Reshaping a nanobody against a histidine phosphatase family protein

The starting design is a 116-residue nanobody that sits on a mostly helical surface of its target, a histidine phosphatase family protein. All structures and binding outcomes here are computed, not measured.

Target sequence: MQQNTQRLILMRHAKAEPAGSAADEIRPLALKGRRQATAAAGMLNELEIVPDTIWCSTALRTKQTLELVNGKLDNPAPVEFRSELYIARVRDLLTMIQELDGVSTLLIVGHEPVMSATAAYLASEQSDQGAYYQARIGVPTASFMVLESQLPWAQWDGKAVDLQMLARPEVQ

Starting design: QVQLVESGGGLVQPRGSLRLSCAASGFTSGILFESWYRQAPGKEREMVSTILLLIGEKNYSDSVKGRFTISRDNAKNTVYLHMNSLKPEDTAVYYCNAYYDDKQPWGQGTQVTVSS

Backbone model:
């Protein structure tokens, strides 16, 4: 049992319906996105990733992604909806992460570019190089990046955290 | 197999109220979320409201927020759209939709007409 390991999973919401004339916040998942979210949950189960807490943006597409993911996890976790995540930049997200206390494994369901950019910013030289390169250019919908460190959350900063993998659900 | 049947549409005066129902049948496992969409003549179908059944979140488009309420009767497998303070721009065919077992069934629609 690794009692000092902190784990962060950064997930981009699944594929949404195309942008319409209004109401970005309530843009729902497309059918492909619903399938992606279900597949992502299966991947998390196979990896035995068990979040203590889930943070989710207030956009409908992130809430629907979460509904499908958390509903299919072997071990569902409590959810916090955070409106800050809808517009967060990398520095905003880092501040939120650095203030964590009493959490060992956090899943965040949020948006691009901040999910992949935060992963790339945190990634140490010991990180998986394929995951790092993908995070630098952006990730497909419903992808998630797994970051780990023995550092307390308050010390999570540039190049200090191991980006261990990037997972991509593949669906039609 | 899975069927959704809308009802409760009709002709109503401005500032009036209607309750739409969407009854679901033929499913073998739980429905994860249900939504109301509407389509006015010459316009694209738009999402009006959705309910996420596991986490309990309800969502509304800006155009109906504060006037419409989505709810569900789990025993009857029926979702409702309570529409208050209706406006002529709410005139549309209203469709319900669900996500169930990797499928996205749609109802046939119910017409709501708000007189001008």
């Amino acid at each position: 049992m690794q009692q000092n390991t902190q784990r962060l999973i950064l997930m981009r919401h699944a594929k949404a319906e195309p942008a319409g004339s209004a109401a970005d916040e309530i843009r729902p998942l497309a059918l492909k996105g619903r399938r992606q979210a279900t597949a992502a949950a299966g991947m998390l189960n196979e990896l035995e990733i068990v979040p203590d807490t889930i943070w989710c943006s207030t956009a409908l597409r992130t809430k629907q992604t979460l509904e499908l993911v958390n509903g299919k996890l072997d071990n569902p976790a409590p959810v916090e909806f955070r409106s800050e995540l809808y517009i967060a930049r990398v520095r905003d997200l880092l501040t939120m992460i650095q203030e964590l206390d009493g959490v060992s494994t956090l899943l965040i369901v949020g948006h691009e570019p901040v999910m992949s950019a935060t992963a790339a910013y945190l990634a140490s030289e010991q990180s998986d190089q394929g995951a790092y390169y993908q995070a630098r250019i952006g990730v497909p919908t419903a992808s998630f990046m797994v970051l780990e460190s023995q550092l307390p959350w308050a010390q999570w900063d540039g190049k200090a955290v191991d980006l261990q993998m990037l997972a991509r659900p593949e669906v039609q | 197999q899975v069927q959704l049947v809308e009802s409760g549409g009709g002709l109503v005066q401005p500032r009036g109220s209607l309750r739409l129902s969407c009854a679901a049948s033929g499913f073998t496992s739980g429905i994860l979320f249900e939504s109301w969409y509407r389509q006015a003549p010459g316009k694209e179908r738009e999402m009006v409201s959705t309910i996420l059944l596991l986490i309990g979140e309800k969502n509304y488009s800006d155009s109906v927020k504060g006037r419409f309420t989505i709810s569900r009767d789990n025993a009857k497998n029926t979702v409702y759209l309570h529409m208050n303070s209706l406006k002529p721009e709410d005139t549309a065919v209203y469709y319900c939709n669900a996500y169930y077992d990797d499928k996205q069934p749609w109802g046939q629609g119910t017409q709501v007409t708000v007189s001008s």

Numbering runs sequentially along each chain, not by an antibody scheme, and every swap is in the binder. In CDR1, L32 and F33 rest on target L68. CDR2 lies across target L60, K63 and F81, with the backbone of binder residues 53 to 55 hydrogen-bonded to target E67. In CDR3, Y99 and D102 meet target R34 and R35, respectively.

Trial 1. Binder G30 has no steady contact, and L32 touches target L68. Does G30R+L32Y improve or worsen binding? Result: It improves predicted binding, and both swaps are kept. Y32 spreads over target E67, L68, G71 and K72, while R30 only grazes G71. The broader ring probably helps, though neither swap is tested alone.

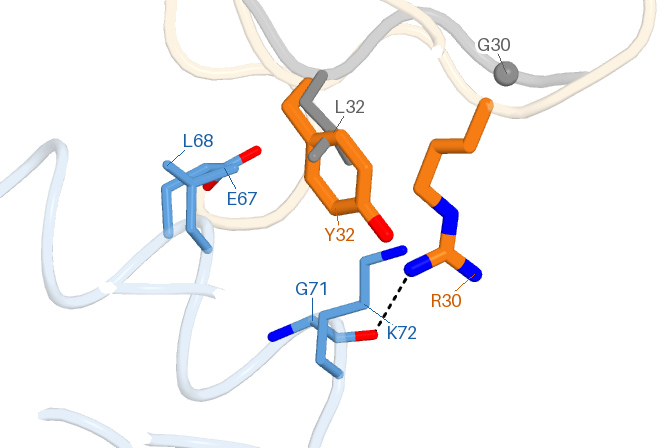
G30R+L32Y, with old side chains gray, new ones orange, and target E67, L68, G71 and K72 blue. Dashes in these pictures mark polar contacts in a single prediction; the text counts only contacts that most of the models share.

Trial 2. Binder E57 forms a salt bridge with target K63 and touches F81. Which binds more strongly, E57S or the best design so far? Result: The variant is predicted to be stronger and is carried forward. S57 hydrogen-bonds to target K63, and binder L52 gains contact with target L60 and Q64. A smaller side chain may let the loop settle closer.

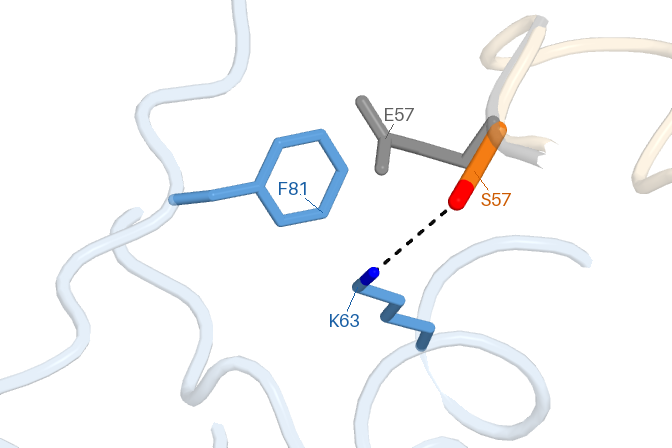
E57S beside target K63 and F81.

Trial 3. Binder L54 touches target N70 and bonds to E67 through its backbone, while binder D102 meets target R35. Could L54I+D102S give a tighter hold? Result: No, the modelled hold stays similar, and neither swap is kept. I54 retains the bond and adds contact with target E67 and G71, while S102 lets go of R35. Gain and loss may cancel.

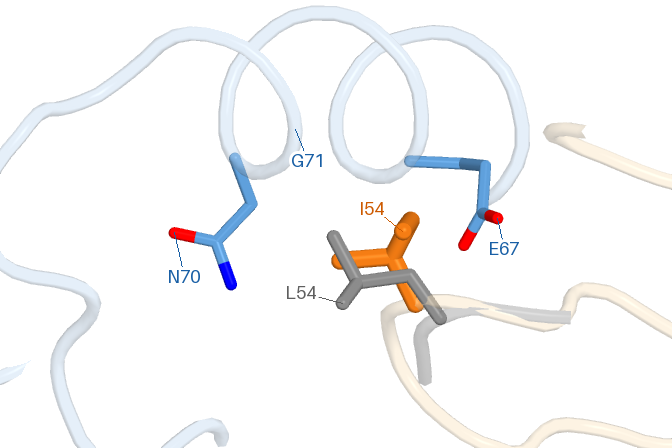
L54I beside target E67, N70 and G71.

Trial 4. Binder L54 and I55 both bond to target E67, and touch N70 and F81, respectively. Is L54Q+I55W tolerated without loss of affinity? Result: No, predicted affinity falls sharply. Q54 keeps its backbone bond but leaves target N70. W55 reaches target V79 and F81 but loses its bond to E67, suggesting that the bulky ring displaces the backbone.

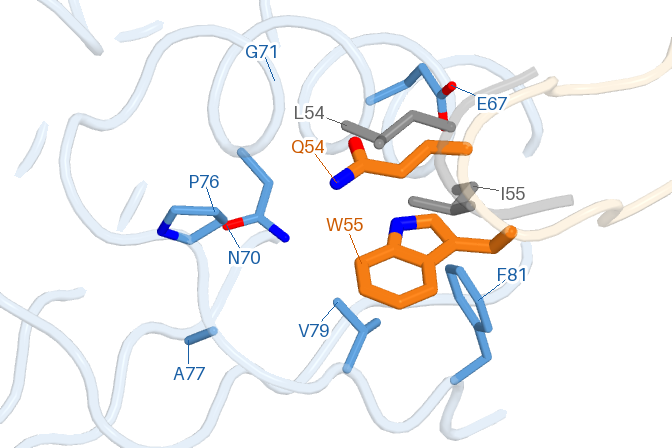
L54Q+I55W near target E67, N70, V79 and F81.

Trial 5. Binder L54 bonds to target E67, whereas binder N97 has no steady partner. What does L54P+N97Q do to the interaction? Result: It greatly loosens the modelled interaction. Binder positions 53 and 54 both lose their bonds to target E67, and Q97 merely brushes target R34. Proline is the likely cause, since it lacks a backbone NH and restricts the loop's shape.

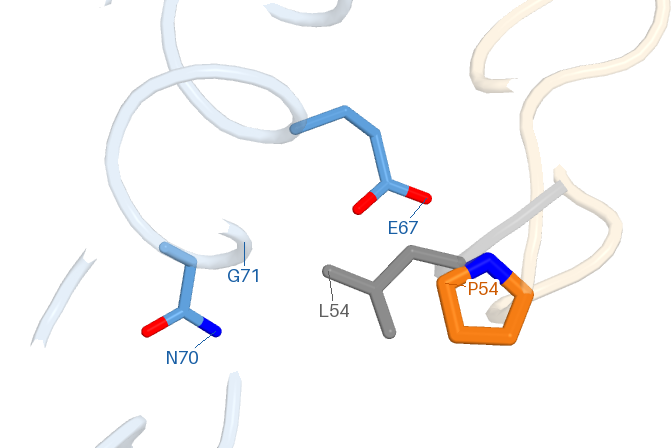
L54P beside target E67, N70 and G71.

Trial 6. Binder L52 nestles among target L60, K63, Q64 and E67. Does L52I improve or worsen binding? Result: It makes predicted binding far worse. I52 loses target Q64, and binder L54 leaves target N70. Branching next to the backbone may fit poorly here, though these modest contact changes hardly explain so large a drop.

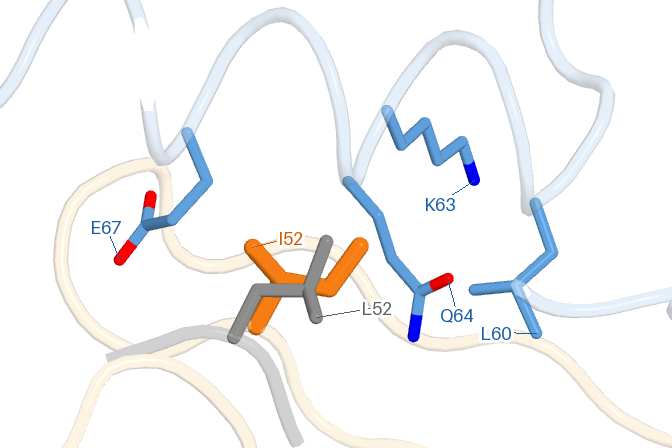
L52I among target L60, K63, Q64 and E67.

Trial 7. Binder Y99 lies against target R34 and L68. How does Y99D rank against the best design so far? Result: The existing design is predicted to bind more strongly. D99 forms a salt bridge with target R34 but gives up L68. The charge pair apparently cannot replace the ring's packing.

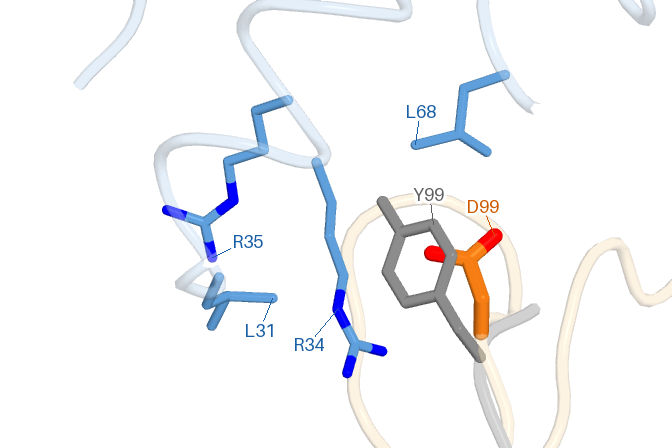
Y99D near target L31, R34, R35 and L68.

Trial 8. Binder L52 and L54 line the target helix running from L60 to N70. Could L52H+L54Y tighten the hold? Result: No, the expected hold is much looser. The variant cannot be placed reliably, so its contacts are unknown. A polar ring may not suit position 52, but either swap could be responsible.

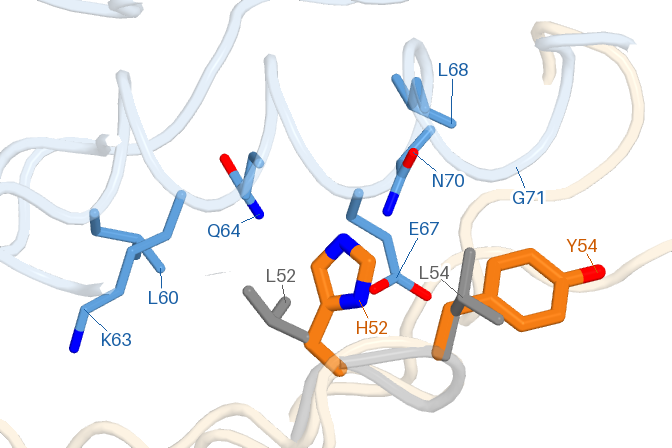
L52H+L54Y laid onto the earlier design's pose, near target L60, K63, Q64, E67 and N70.

Trial 9. Binder F33 touches target R34, Q64 and L68, while binder N59 touches target L60 and hydrogen-bonds to K63. Does affinity survive F33R+N59R? Result: No, much of the predicted affinity is lost. No dependable pose emerges. The new arginines would lie near target R34 and K63, so charge repulsion is plausible, along with lost aromatic packing.

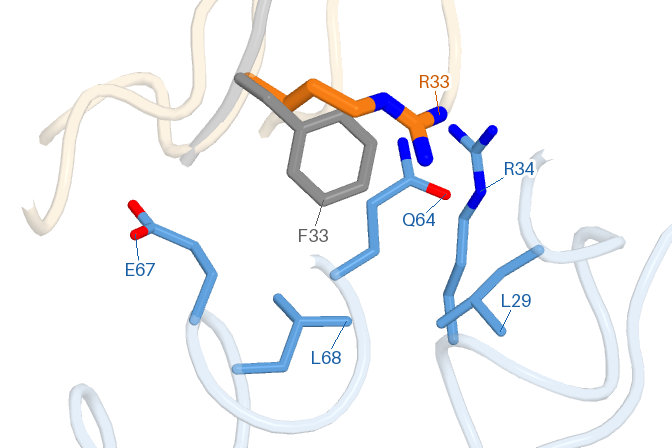
F33R laid onto the earlier design's pose, near target R34, Q64 and L68.

Trial 10. Binder T50 rests on target L60. What does T50R do to the interaction? Result: It loosens the computed interaction severely. The binder's placement becomes uncertain. A long, charged side chain probably cannot fit where a small threonine meets a leucine.

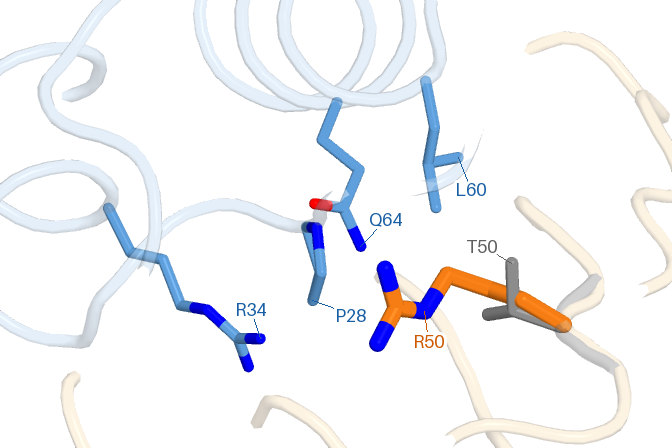
T50R laid onto the earlier design's pose, near target P28, R34, L60 and Q64.

Trial 11. Binder L53 engages target E67 through a backbone hydrogen bond. Is binding better or worse with L53F? Result: Predicted binding is worse. F53 keeps the bond and adds no contact, while binder L52 slips off target L60. The contacts offer no clear explanation.

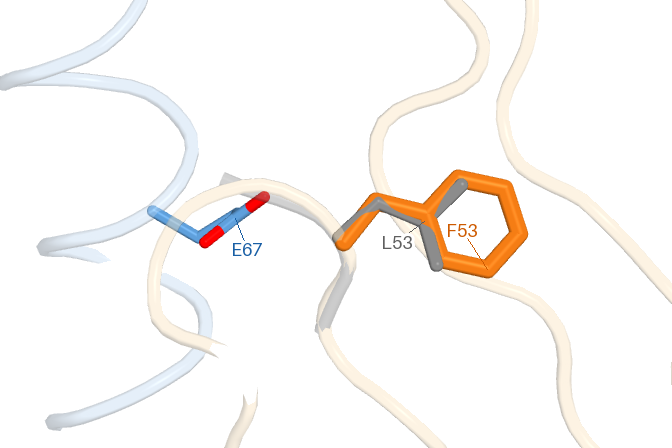
L53F beside target E67.

Trial 12. Binder Q104 leans on target R34. Which binds more strongly, Q104D or the best design so far? Result: Neither; they are predicted to be about equivalent, and the swap is dropped. D104 forms a salt bridge with target R34 and touches L31, but binder M47 and L52 lose target L60. Those losses may offset the gain.

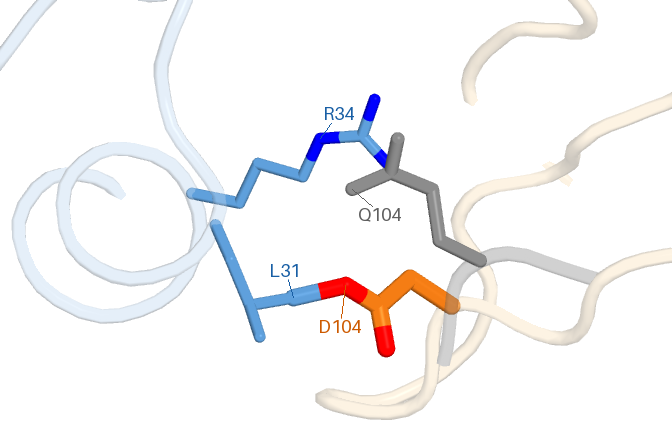
Q104D beside target L31 and R34.

Trial 13. Binder Y32 covers target E67, L68 and K72, and binder T50 meets target L60. Could Y32Q+T50K give a firmer grip? Result: No, the predicted grip is far looser. There is no trustworthy pose to inspect. The parallel with T50R suggests that position 50 rejects long, positive side chains, although removing the tyrosine may also hurt.

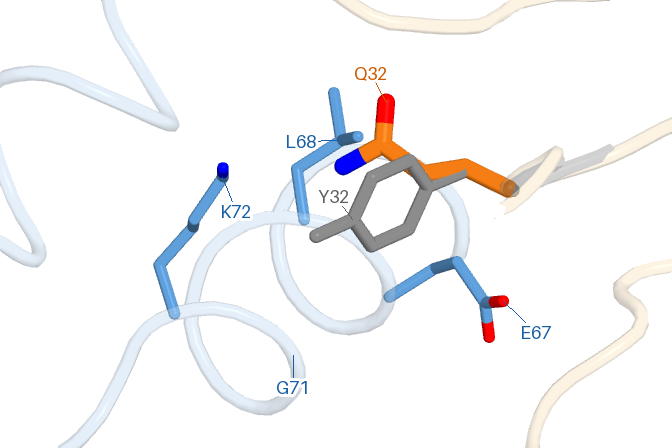
Y32Q laid onto the earlier design's pose, near target E67, L68, G71 and K72.

Trial 14. Binder E34 has no steady target contact, while binder I55 touches target F81 and bonds to E67. Is E34V+I55L tolerated without loss of affinity? Result: Yes, predicted affinity even improves, and both swaps are kept. L55 retains the backbone bond and fits against target L66, E67 and F81, suggesting that leucine's shape suits this patch. V34 makes no steady contact either, but could contribute indirectly.

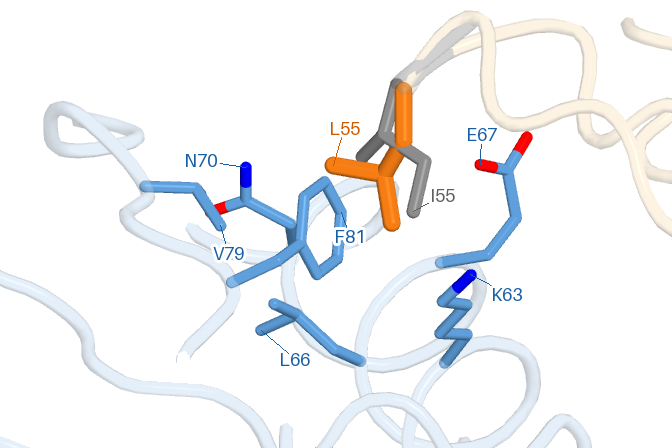
I55L near target L66, E67, V79 and F81.

Trial 15. Binder Y32 now touches target E67 and L68, while binder L54 touches target N70 and bonds to E67. What does Y32M+L54H do to the interaction? Result: Nothing notable; the modelled interaction holds, and the best design so far stays. M32 keeps the tyrosine's partners. H54 leaves target N70 but adds packing and a hydrogen bond at E67 while preserving the backbone bond. Both positions seem to allow some variety.

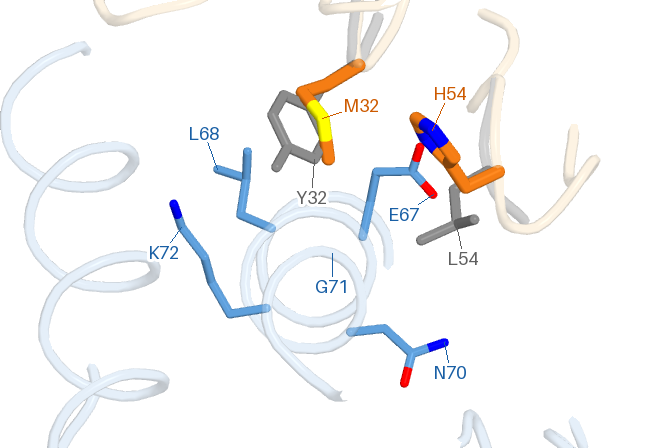
Y32M+L54H near target E67, L68 and N70.

Trial 16. Binder L55 bonds to target E67 and touches L66 and F81, while binder Y99 spans target R34 and L68. Does L55Y+Y99H improve or worsen binding? Result: It greatly worsens predicted binding. H99 keeps both partners, though binder D102 loses its packing against target R35. Y55 reaches target V79 and hydrogen-bonds to N70, but its backbone bond to E67 is gone. As with tryptophan, a large ring at 55 probably displaces the loop, although Y99H may share the blame.

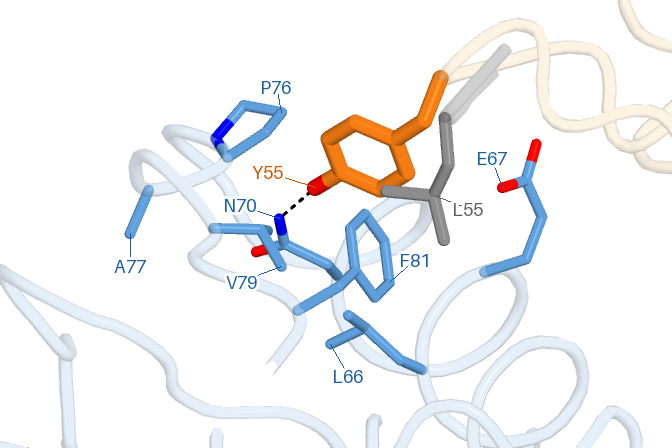
L55Y near target L66, E67, N70, V79 and F81.

Trial 17. Binder L52 still sits among target L60, K63, Q64 and E67. How does L52E rank against the best design so far? Result: The existing design is predicted to bind far more strongly. The variant finds no reliable placement. Glutamate would likely bury a charge beside the negative target E67 while sacrificing leucine's nonpolar packing.

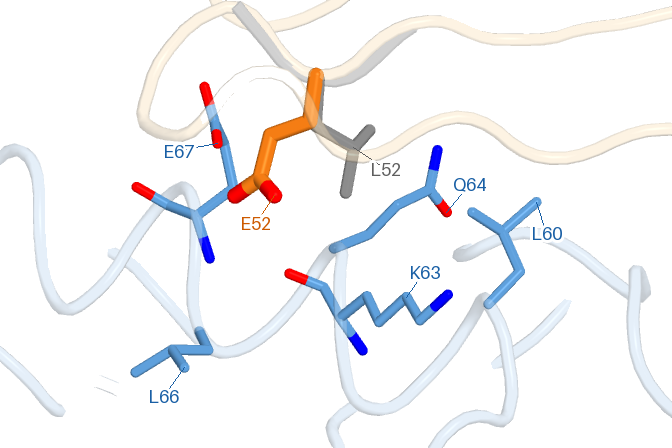
L52E laid onto the earlier design's pose, near target L60, K63, Q64 and E67.

The best design overall comes from trial 14 and carries G30R+L32Y+E34V+I55L+E57S. It is predicted to bind far better than the start, and its interface is modelled with confidence.

Final design: QVQLVESGGGLVQPRGSLRLSCAASGFTSRIYFVSWYRQAPGKEREMVSTILLLLGSKNYSDSVKGRFTISRDNAKNTVYLHMNSLKPEDTAVYYCNAYYDDKQPWGQGTQVTVSS

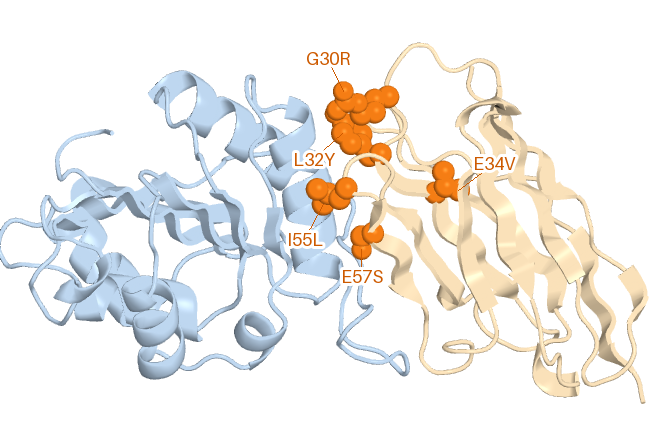
The final complex, with the target pale blue, the binder pale orange and side chains that differ from the start as orange spheres.

Against this target, the predictions favor a CDR2 loop whose backbone at 53 to 55 hydrogen-bonds to target E67. They favor leucine at binder 52, against target L60, K63, Q64 and E67, where even isoleucine fares badly. Leucine also suits binder 55, against target L66 and F81, and beats phenylalanine at 53. Small side chains do well nearby: threonine at binder 50 by target L60, and serine at 57 by target K63. Around target L68 and R34, the favored binder has aromatic F33 and Y99, with tyrosine or perhaps methionine at 32. Binder 54 appears more permissive, accepting isoleucine or histidine in paired swaps.

The predictions argue against charge at binder 52, long positive side chains at 50 and aspartate at 99. Paired swaps also cast doubt on proline at 54, large rings at 55, and arginine at 33 or 59. Overall, they favor close packing and intact backbone bonds to target E67 over added salt bridges.